A binder for this site on a putative restriction endonuclease domain-containing protein had to cover mixed chemistry: a helix bearing both greasy and charged side chains, short strands beside it, and a polar loop. The problem was to bury the nonpolar surface without stranding the charges around it. The starting design was a 72-residue minibinder with three helices. All structures and changes in binding described here were predicted by computation, and none was measured.

Target sequence: MPDDGYRYELFEGHLVKMTPAGYTHDLYDMRVGSRLAVHVGQHGLGQVTTAETGSRSATDPDTERTPDAAFVSQARIDAAGEEQGYWTAAPDLAVEVASPNDTYTAVASKAMDWLDSGSRAVMVVDPRRESVTVSGSRSDIVILTGDEVLEIQDAVPGWTLPLRELFG

Starting binder sequence: QSAKEELKSLIEFGVDVFKEYYGNKESEEELKKRLKKFFVEFEGVTEKDFDEQFDFYFSLMKKIVKRYLKLQ

Computed backbone of the complex, before any changes:
């Protein structure tokens, strides 16, 4: 059998493709997304989305580019009106979780593209380094590690995420 | 216990939920019950928050599961 680096499991007659490297990405995606959504919902700050938001279909949604998770402020939702939808503007916070196959340059480029598109902030979660990089502009970049606590007051007021709770 | 074991349980759970749902073996209401139990127990989400943001939690689990399951 060719070794393509994927593990396959049979599940009720269907092969399910499992990627060992994808496991950690998915865990952190789940953790950050859930933590952000709880805070946003508790404080009525707006909406949290993914590429699959609004999709009930078994087929892939036809979207060009969506961050791993996004926060759109209530102010932006109100300003855009229901006719335009959330997807016509960059989110207030874009969340990207780096995969093991991402180059540093590709990840940094995605983050800068979100800022250029109008996001207030971009956070990049790096599971390999156990770090979070928060960028508010090309000259306003903070790297968090260890026991530090993430705060992005300008984009998501009051939200805190201790890195030990994320990585630990 | 280990992050790897936790993740494997997450993927196996999510795959089962969406396979039953898209295979027409379970309703959206049953899917919602299963996802709610998961998010409340393992991610610290409250029942109120889950109910108010169901579309987001559905989308988050679906996004993750799609890497592991052909949904057609």
């Amino acid at each position: 059998m060719p070794d393509d680096g994927y593990r396959y499991e049979l599940f009720e007659g269907h092969l399910v493709k499992m990627t060992p490297a994808g496991y950690t990405h998915d865990l952190y995606d789940m953790r950050v997304g859930s933590r952000l959504a709880v805070h946003v919902g508790q404080h009525g700050l707006g909406q949290v989305t993914t590429a699959e938001t609004g999709s009930r279909s078994a087929t892939d949604p036809d979207t060009e580019r969506t961050p791993d998770a996004a926060f759109v402020s209530q102010a932006r939702i109100d300003a855009a009106g229901e006719e335009q939808g959330y997807w016509t503007a960059a989110p207030d916070l874009a969340v990207e979780v780096a995969s093991p196959n991402d180059t540093y340059t590709a990840v940094a480029s995605k983050a800068m593209d979100w800022l250029d598109s109008g996001s207030r902030a971009v956070m990049v979660v790096d599971p390999r380094r156990e770090s979070v990089t928060v960028s508010g502009s090309r000259s306003d970049i903070v790297i968090l590690t260890g026991d530090e606590v993430l705060e992005i007051q300008d984009a998501v007021p009051g939200w805190t995420l201790p890195l030990r709770e994320l990585f630990g | 216990q280990s992050a790897k074991e936790e993740l494997k349980s997450l993927i196996e759970f999510g795959v089962d939920v969406f396979k039953e749902y898209y295979g027409n073996k379970e309703s959206e209401e049953e899917l919602k019950k299963r996802l709610k139990k998961f998010f409340v127990e393992f991610e610290g989400v409250t029942e109120k928050d889950f109910d108010e943001q169901f579309d987001f939690y559905f989308s988050l689990m679906k996004k993750i599961v799609k890497r592991y399951l052909k949904l057609q």

Each step was compared with the reference, the best design up to that point. Edits always refer to the binder.

Step 1, p.Glu43Ala+p.Tyr68Phe+p.Leu71Phe, was predicted to be severely damaging. Loop residue Glu43 had rested on target Met30. In helix 3, Tyr68 had met target Val16 and Met18 and hydrogen-bonded to Asp26, while Leu71 had no lasting contact. The variant could not be placed reliably on the target, and no single edit could be blamed.

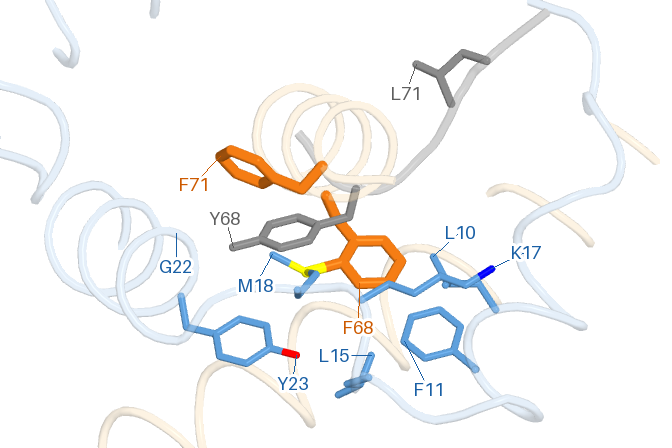
Edits p.Tyr68Phe and p.Leu71Phe near target Phe11, Met18 and Tyr23, with old side chains gray, new ones orange and target residues blue. Dashes in these pictures mark polar contacts in a single prediction; only those that persist from model to model count as bonds in the text.

In step 2, p.Lys25Met lowered predicted affinity. Neither side chain at this loop position held a steady contact with the target. Elsewhere, binder Tyr68 gained hydrogen bonds to the backbone of target Gly22 and Tyr23, and binder Lys63 lost its salt bridge to target Asp68. Local contacts did not explain the result.

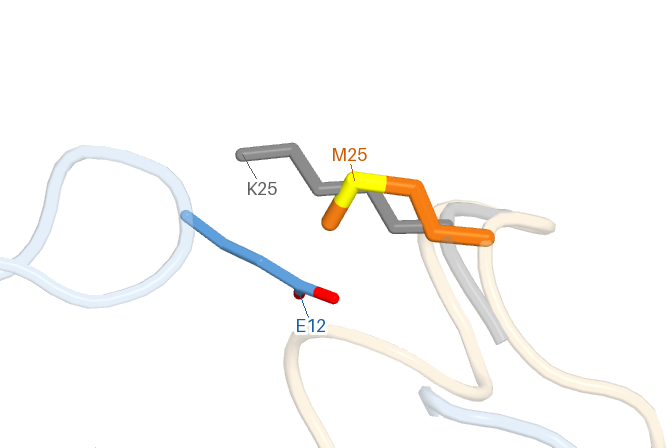
Edit p.Lys25Met with target Glu12.

With p.Tyr68Glu in step 3, the modelled interface deteriorated sharply, and no trustworthy pose emerged. The edit replaced a ring lying against target Val16 and Met18 with a carboxylate. Since the tyrosine had hydrogen-bonded to target Asp26, repulsion between neighbouring acids was a plausible cause.

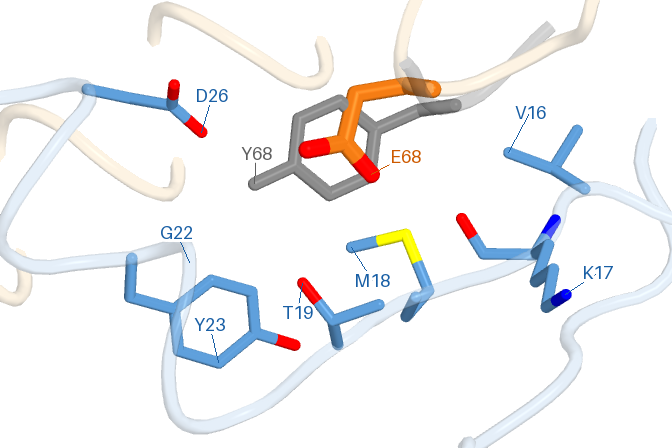
Edit p.Tyr68Glu, overlaid on the reference pose, with target Val16, Met18 and Asp26.

Step 4 combined p.Leu7Phe+p.Lys19Phe+p.Arg67Tyr and was predicted to be strongly deleterious. In helix 1, Leu7 had nestled against target Tyr23, Asp26 and Leu27, and Lys19 had paired with target Glu12. Arg67 in helix 3 had paired with target Asp26. The binding mode became uncertain, perhaps through crowding or lost charge pairing, but the edits were not separated.

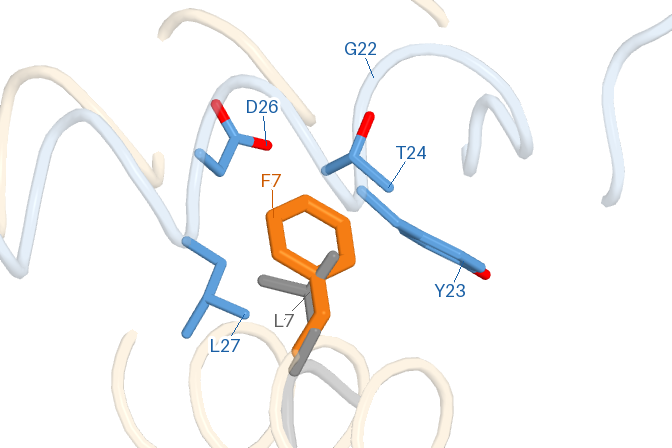
Edit p.Leu7Phe, overlaid on the reference pose, with target Tyr23, Asp26 and Leu27.

Predicted affinity was lower for step 5, p.Lys8Glu. Lys8 in helix 1 had sat near the like-charged target Arg7, so reversing its charge might have seemed helpful. The glutamate, however, formed no salt bridge and only grazed target Ala21. Binder Lys62 and Arg67 found new polar partners, while Lys63 lost target Asp68. Removing one apparent repulsion was not enough.

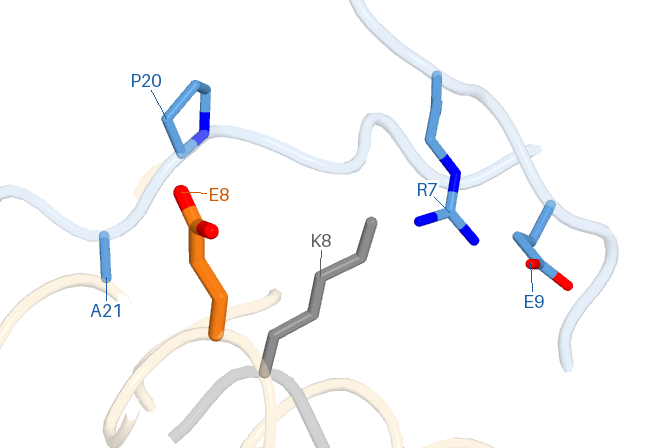
Edit p.Lys8Glu with target Arg7, Glu9 and Ala21.

Step 6, p.Glu43Met, was predicted to be advantageous. The loop glutamate had lain against target Met30, and methionine kept that contact while extending to Arg31. A flexible, nonpolar side chain probably suited Met30 and the aliphatic stem of the arginine better than a carboxylate did. Helix 1 contacts also rearranged, with binder Lys8 reaching target Tyr23. This variant became the reference.

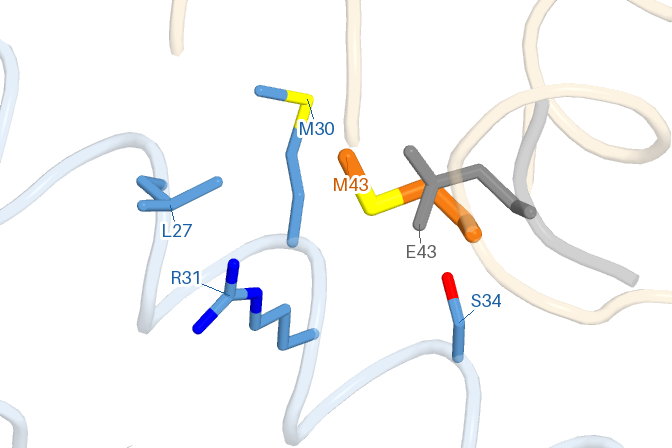
Edit p.Glu43Met with target Leu27, Met30, Arg31 and Ser34.

Step 7 introduced p.Lys62His, and predicted affinity fell steeply. Lys62 in helix 3 had lain along target Glu52 and formed a salt bridge with it. The variant had no dependable pose. Histidine is shorter and mostly uncharged at neutral pH, so it probably could not serve this acidic loop residue in the same way.

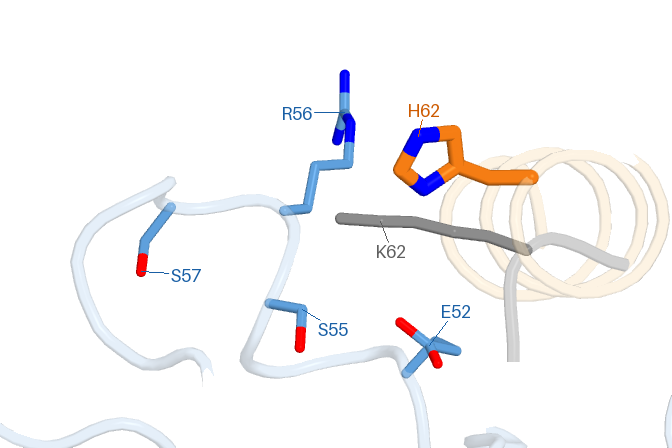
Edit p.Lys62His with target Glu52, Ser55, Arg56 and Ser57.

The edit in step 8, p.Phe39Ser, was predicted to be highly damaging. Phe39 in helix 2 had only brushed target Ser34 in the reference, yet its replacement left the complex poorly defined. So light a contact could not account for this. The ring may have supported the binder's own core, which a small polar serine would do badly.

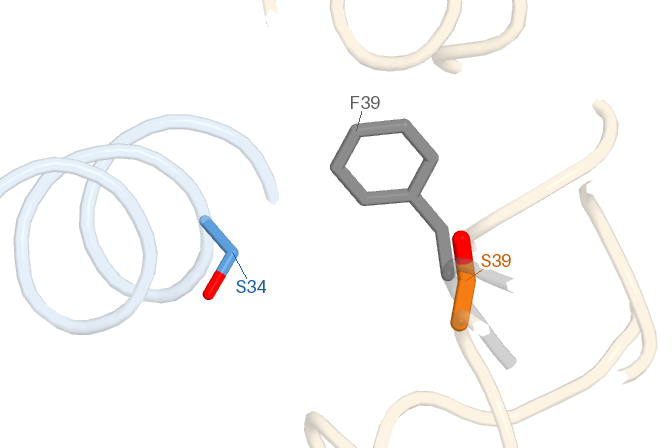
Edit p.Phe39Ser with target Ser34.

In step 9, p.Tyr57Phe improved the modelled interface. Tyr57 in helix 3 had covered target Ser34 and Ala37, and phenylalanine retained the Ser34 contact. The hydroxyl had made no hydrogen bond to the target, so removing it may have spared the cost of burying an unpaired polar group. Binder Leu7, Val15 and Asp49 also gained contacts with target Tyr23, Phe11 and Gln42, respectively. The edit joined Met43 in the reference.

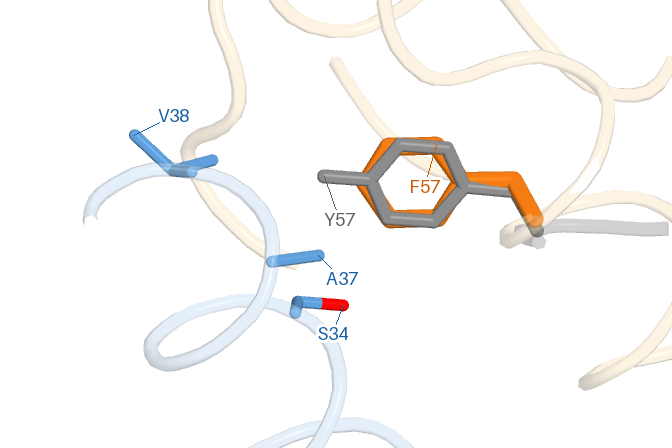
Edit p.Tyr57Phe with target Ser34, Ala37 and Val38.

For step 10, p.Leu60Gln, predicted affinity was much lower. Leu60, midway along helix 3, had fitted against target Asp29, Met30 and Thr50. Glutamine still touched Met30 and Thr50 and hydrogen-bonded to Asp29, but the binder shifted, and its Tyr22 lost contact with target Ser57. The new hydrogen bond apparently did not repay placing an amide where a hydrocarbon had been.

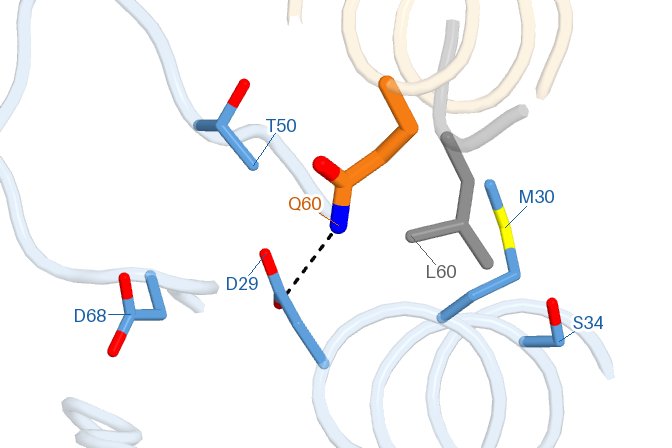
Edit p.Leu60Gln with target Asp29, Met30 and Thr50.

Step 11, p.Lys8Ala, was predicted to be deleterious. In this reference, Lys8 remained near target Arg7 but also paired with Glu9 and leaned on Tyr23. Alanine kept no steady contact, and binder Val15 lost target Phe11. Both replacements at position 8 had now fared worse than lysine, suggesting that its reach or charge outweighed the nearby arginine in these designs.

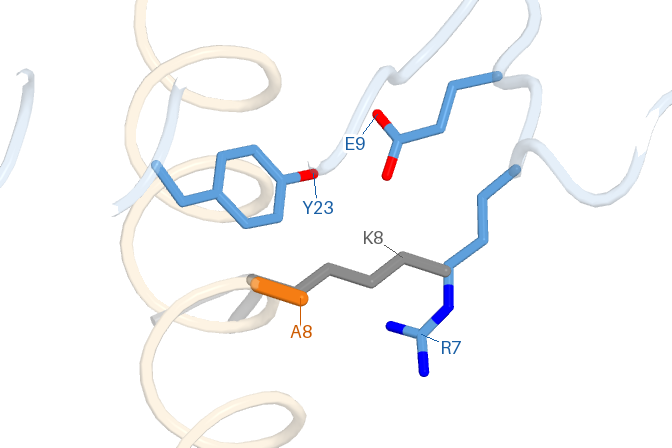
Edit p.Lys8Ala with target Arg7, Glu9 and Tyr23.

Step 12, p.Ala3Asn+p.Leu7Ala+p.Tyr68Phe, was predicted to be beneficial. Near the start of helix 1, Ala3 had made no regular contact, whereas Asn3 lay against target Leu27 and hydrogen-bonded to Tyr28, Arg31 and the backbone of Phe167. Position 7 exchanged target Tyr23 and Leu27 for Gly22. Phe68 gave up the tyrosine's contact with target Tyr23 and its hydrogen bond to Asp26, and merely skimmed Ala21.

Binder Glu6 and Leu10 also reached target Leu27, and Glu6 paired with Arg31, while Lys8 and Ile11 left target Tyr23. The smaller residue at position 7 may have let helix 1 settle differently, but credit could not be divided among the edits. Phe68, also present in step 1, was evidently acceptable in this setting. All three edits entered the reference.

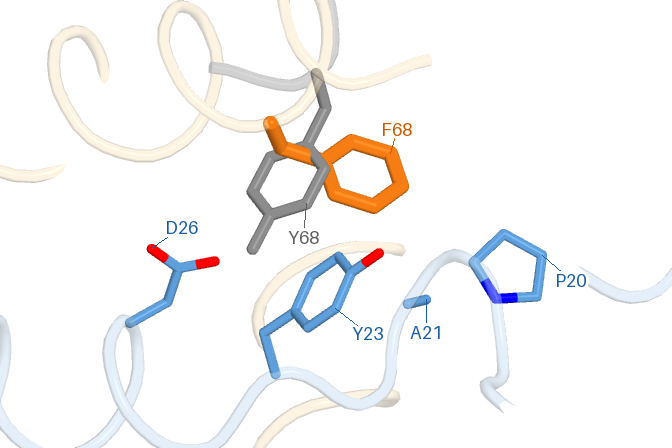
Edit p.Tyr68Phe, with the old binder overlaid on the new pose, near target Ala21, Tyr23 and Asp26.

The modelled interface deteriorated badly in step 13, p.Glu6Trp+p.Met61Tyr+p.Ile64Tyr. Glu6 had touched target Leu27 and paired with Arg31. In helix 3, Met61 and Ile64 had both met target Met30, with Ile64 also against Asp26 and Asp29. No convincing pose remained. Bulky rings may have overfilled this closely fitted face, although their individual effects were unknown.

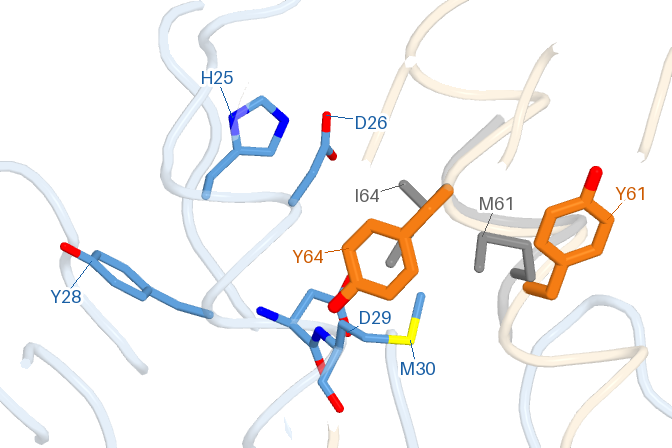
Edits p.Ile64Tyr and p.Met61Tyr, overlaid on the reference pose, with target Asp26, Asp29 and Met30.

Step 14 made p.Phe56His, which was predicted to be very damaging. Phe56 in helix 3 had filled a patch between Gly33 and Ala37 of the target helix and Val48, Thr49 and Thr50 beside it. With histidine, the binder's placement became unreliable. The small target residues leave room for a ring, and a smaller, more polar one probably filled that room poorly.

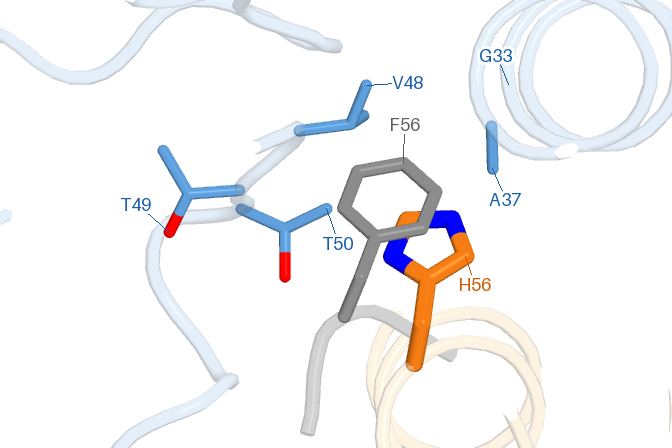
Edit p.Phe56His with target Gly33, Ala37, Val48, Thr49 and Thr50.

With p.Tyr22Gln in step 15, predicted affinity dropped markedly. Tyr22 in helix 1 had lain across target Arg56, Ser57 and Ala58 and hydrogen-bonded to the Arg56 backbone. Glutamine lost all of this and had only a glancing contact with target Phe11. Binder Gln53 and Phe57 also left target Ala37, and Ser59 lost its hydrogen bond to Thr50. The ring's hold on the loop may have steadied the wider interface.

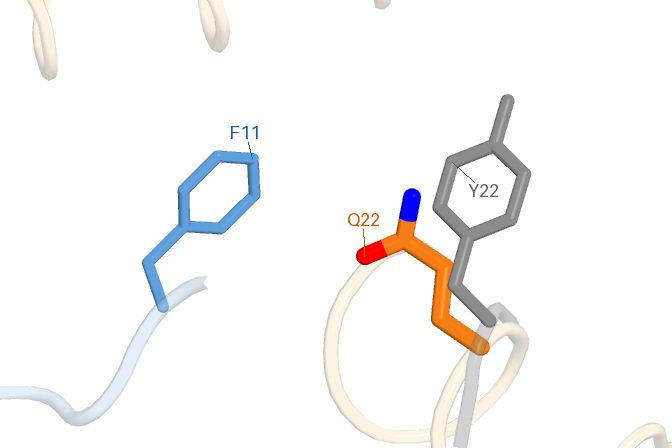
Edit p.Tyr22Gln, with the old binder overlaid on the new pose, near target Phe11.

Step 16, p.Phe56Pro+p.Ser59Thr+p.Lys70Arg, was predicted to be severely deleterious. All three positions lay in helix 3. Besides the Phe56 patch, the edits affected Ser59, which had hydrogen-bonded to target Thr50 and Thr53, and Lys70, which had paired with target Asp62. The variant had no credible pose. Proline was the likeliest cause, since it removes the aromatic ring and disrupts helices, but it was not tested alone.

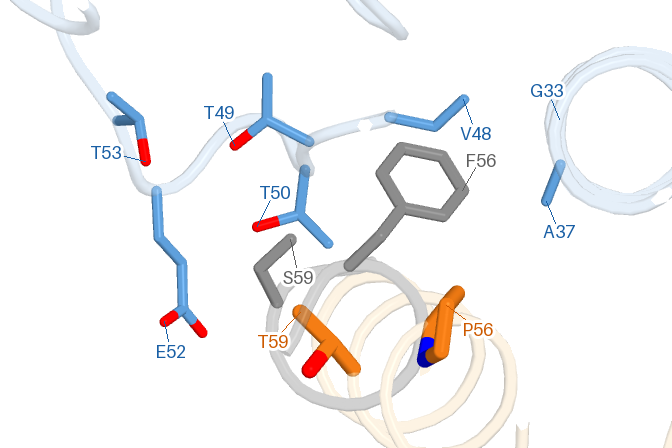
Edits p.Phe56Pro and p.Ser59Thr with target Gly33, Ala37, Thr50 and Thr53.

Predicted affinity was lower in step 17, p.Leu10Glu+p.Tyr22Trp+p.Met43Tyr. Leu10 in helix 1 had covered target Asp26, Leu27 and Met30, whereas glutamate hardly reached the latter pair. Trp22 kept the backbone hydrogen bond and the contacts with target Ser57 and Ala58, but no longer lay against Arg56. Tyr43 retained target Met30 and Arg31. The binder moved, and Asn3 lost its bond to target Phe167. Charge on a nonpolar patch was one possible cause, not separable from the other edits.

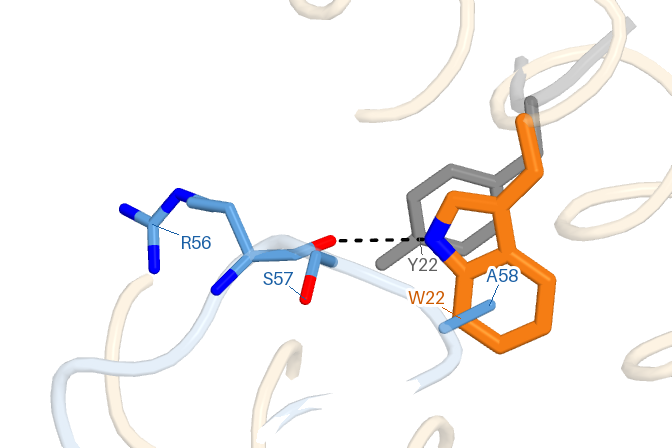
Edit p.Tyr22Trp with target Arg56, Ser57 and Ala58.

The best design overall was the reference from step 12, carrying p.Ala3Asn+p.Leu7Ala+p.Glu43Met+p.Tyr57Phe+p.Tyr68Phe. Its predicted binding was far better than that of the start, and its interface was modelled with confidence.

Final binder sequence: QSNKEEAKSLIEFGVDVFKEYYGNKESEEELKKRLKKFFVEFMGVTEKDFDEQFDFFFSLMKKIVKRFLKLQ

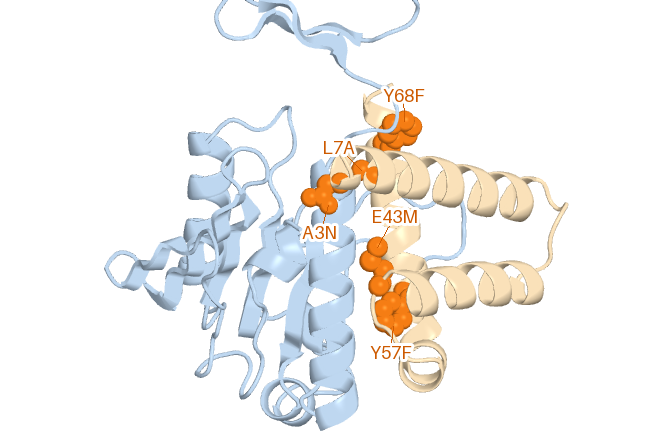
The whole final complex, with the target pale blue, the binder pale orange and side chains that differ from the start as orange spheres.

For this target, the predictions favored a nonpolar centre with a polar rim. Binder Phe56 filled the patch by target Gly33 and Ala37, with Phe57 alongside, while Leu10, Met43, Leu60, Met61 and Ile64 surrounded target Met30. Single edits supported phenylalanine at 56 and 57, methionine at 43 and leucine at 60. At the rim, they supported Tyr22 against the loop at target Arg56 and Lys62 against target Glu52. Binder Lys63, Lys66, Arg67 and Lys70 met further target acids. Asn3, Ala7 and Phe68 were favored only as a set.

The predictions argued against polar replacements at binder positions 22, 39, 56 and 60, an acid at 68, histidine at 62, methionine at 25, and glutamate or alanine at 8. Combinations that added several large rings or put proline in helix 3 also fared poorly. Close nonpolar packing on the target helix, with basic side chains facing the surrounding acids, was the pattern the predictions favored.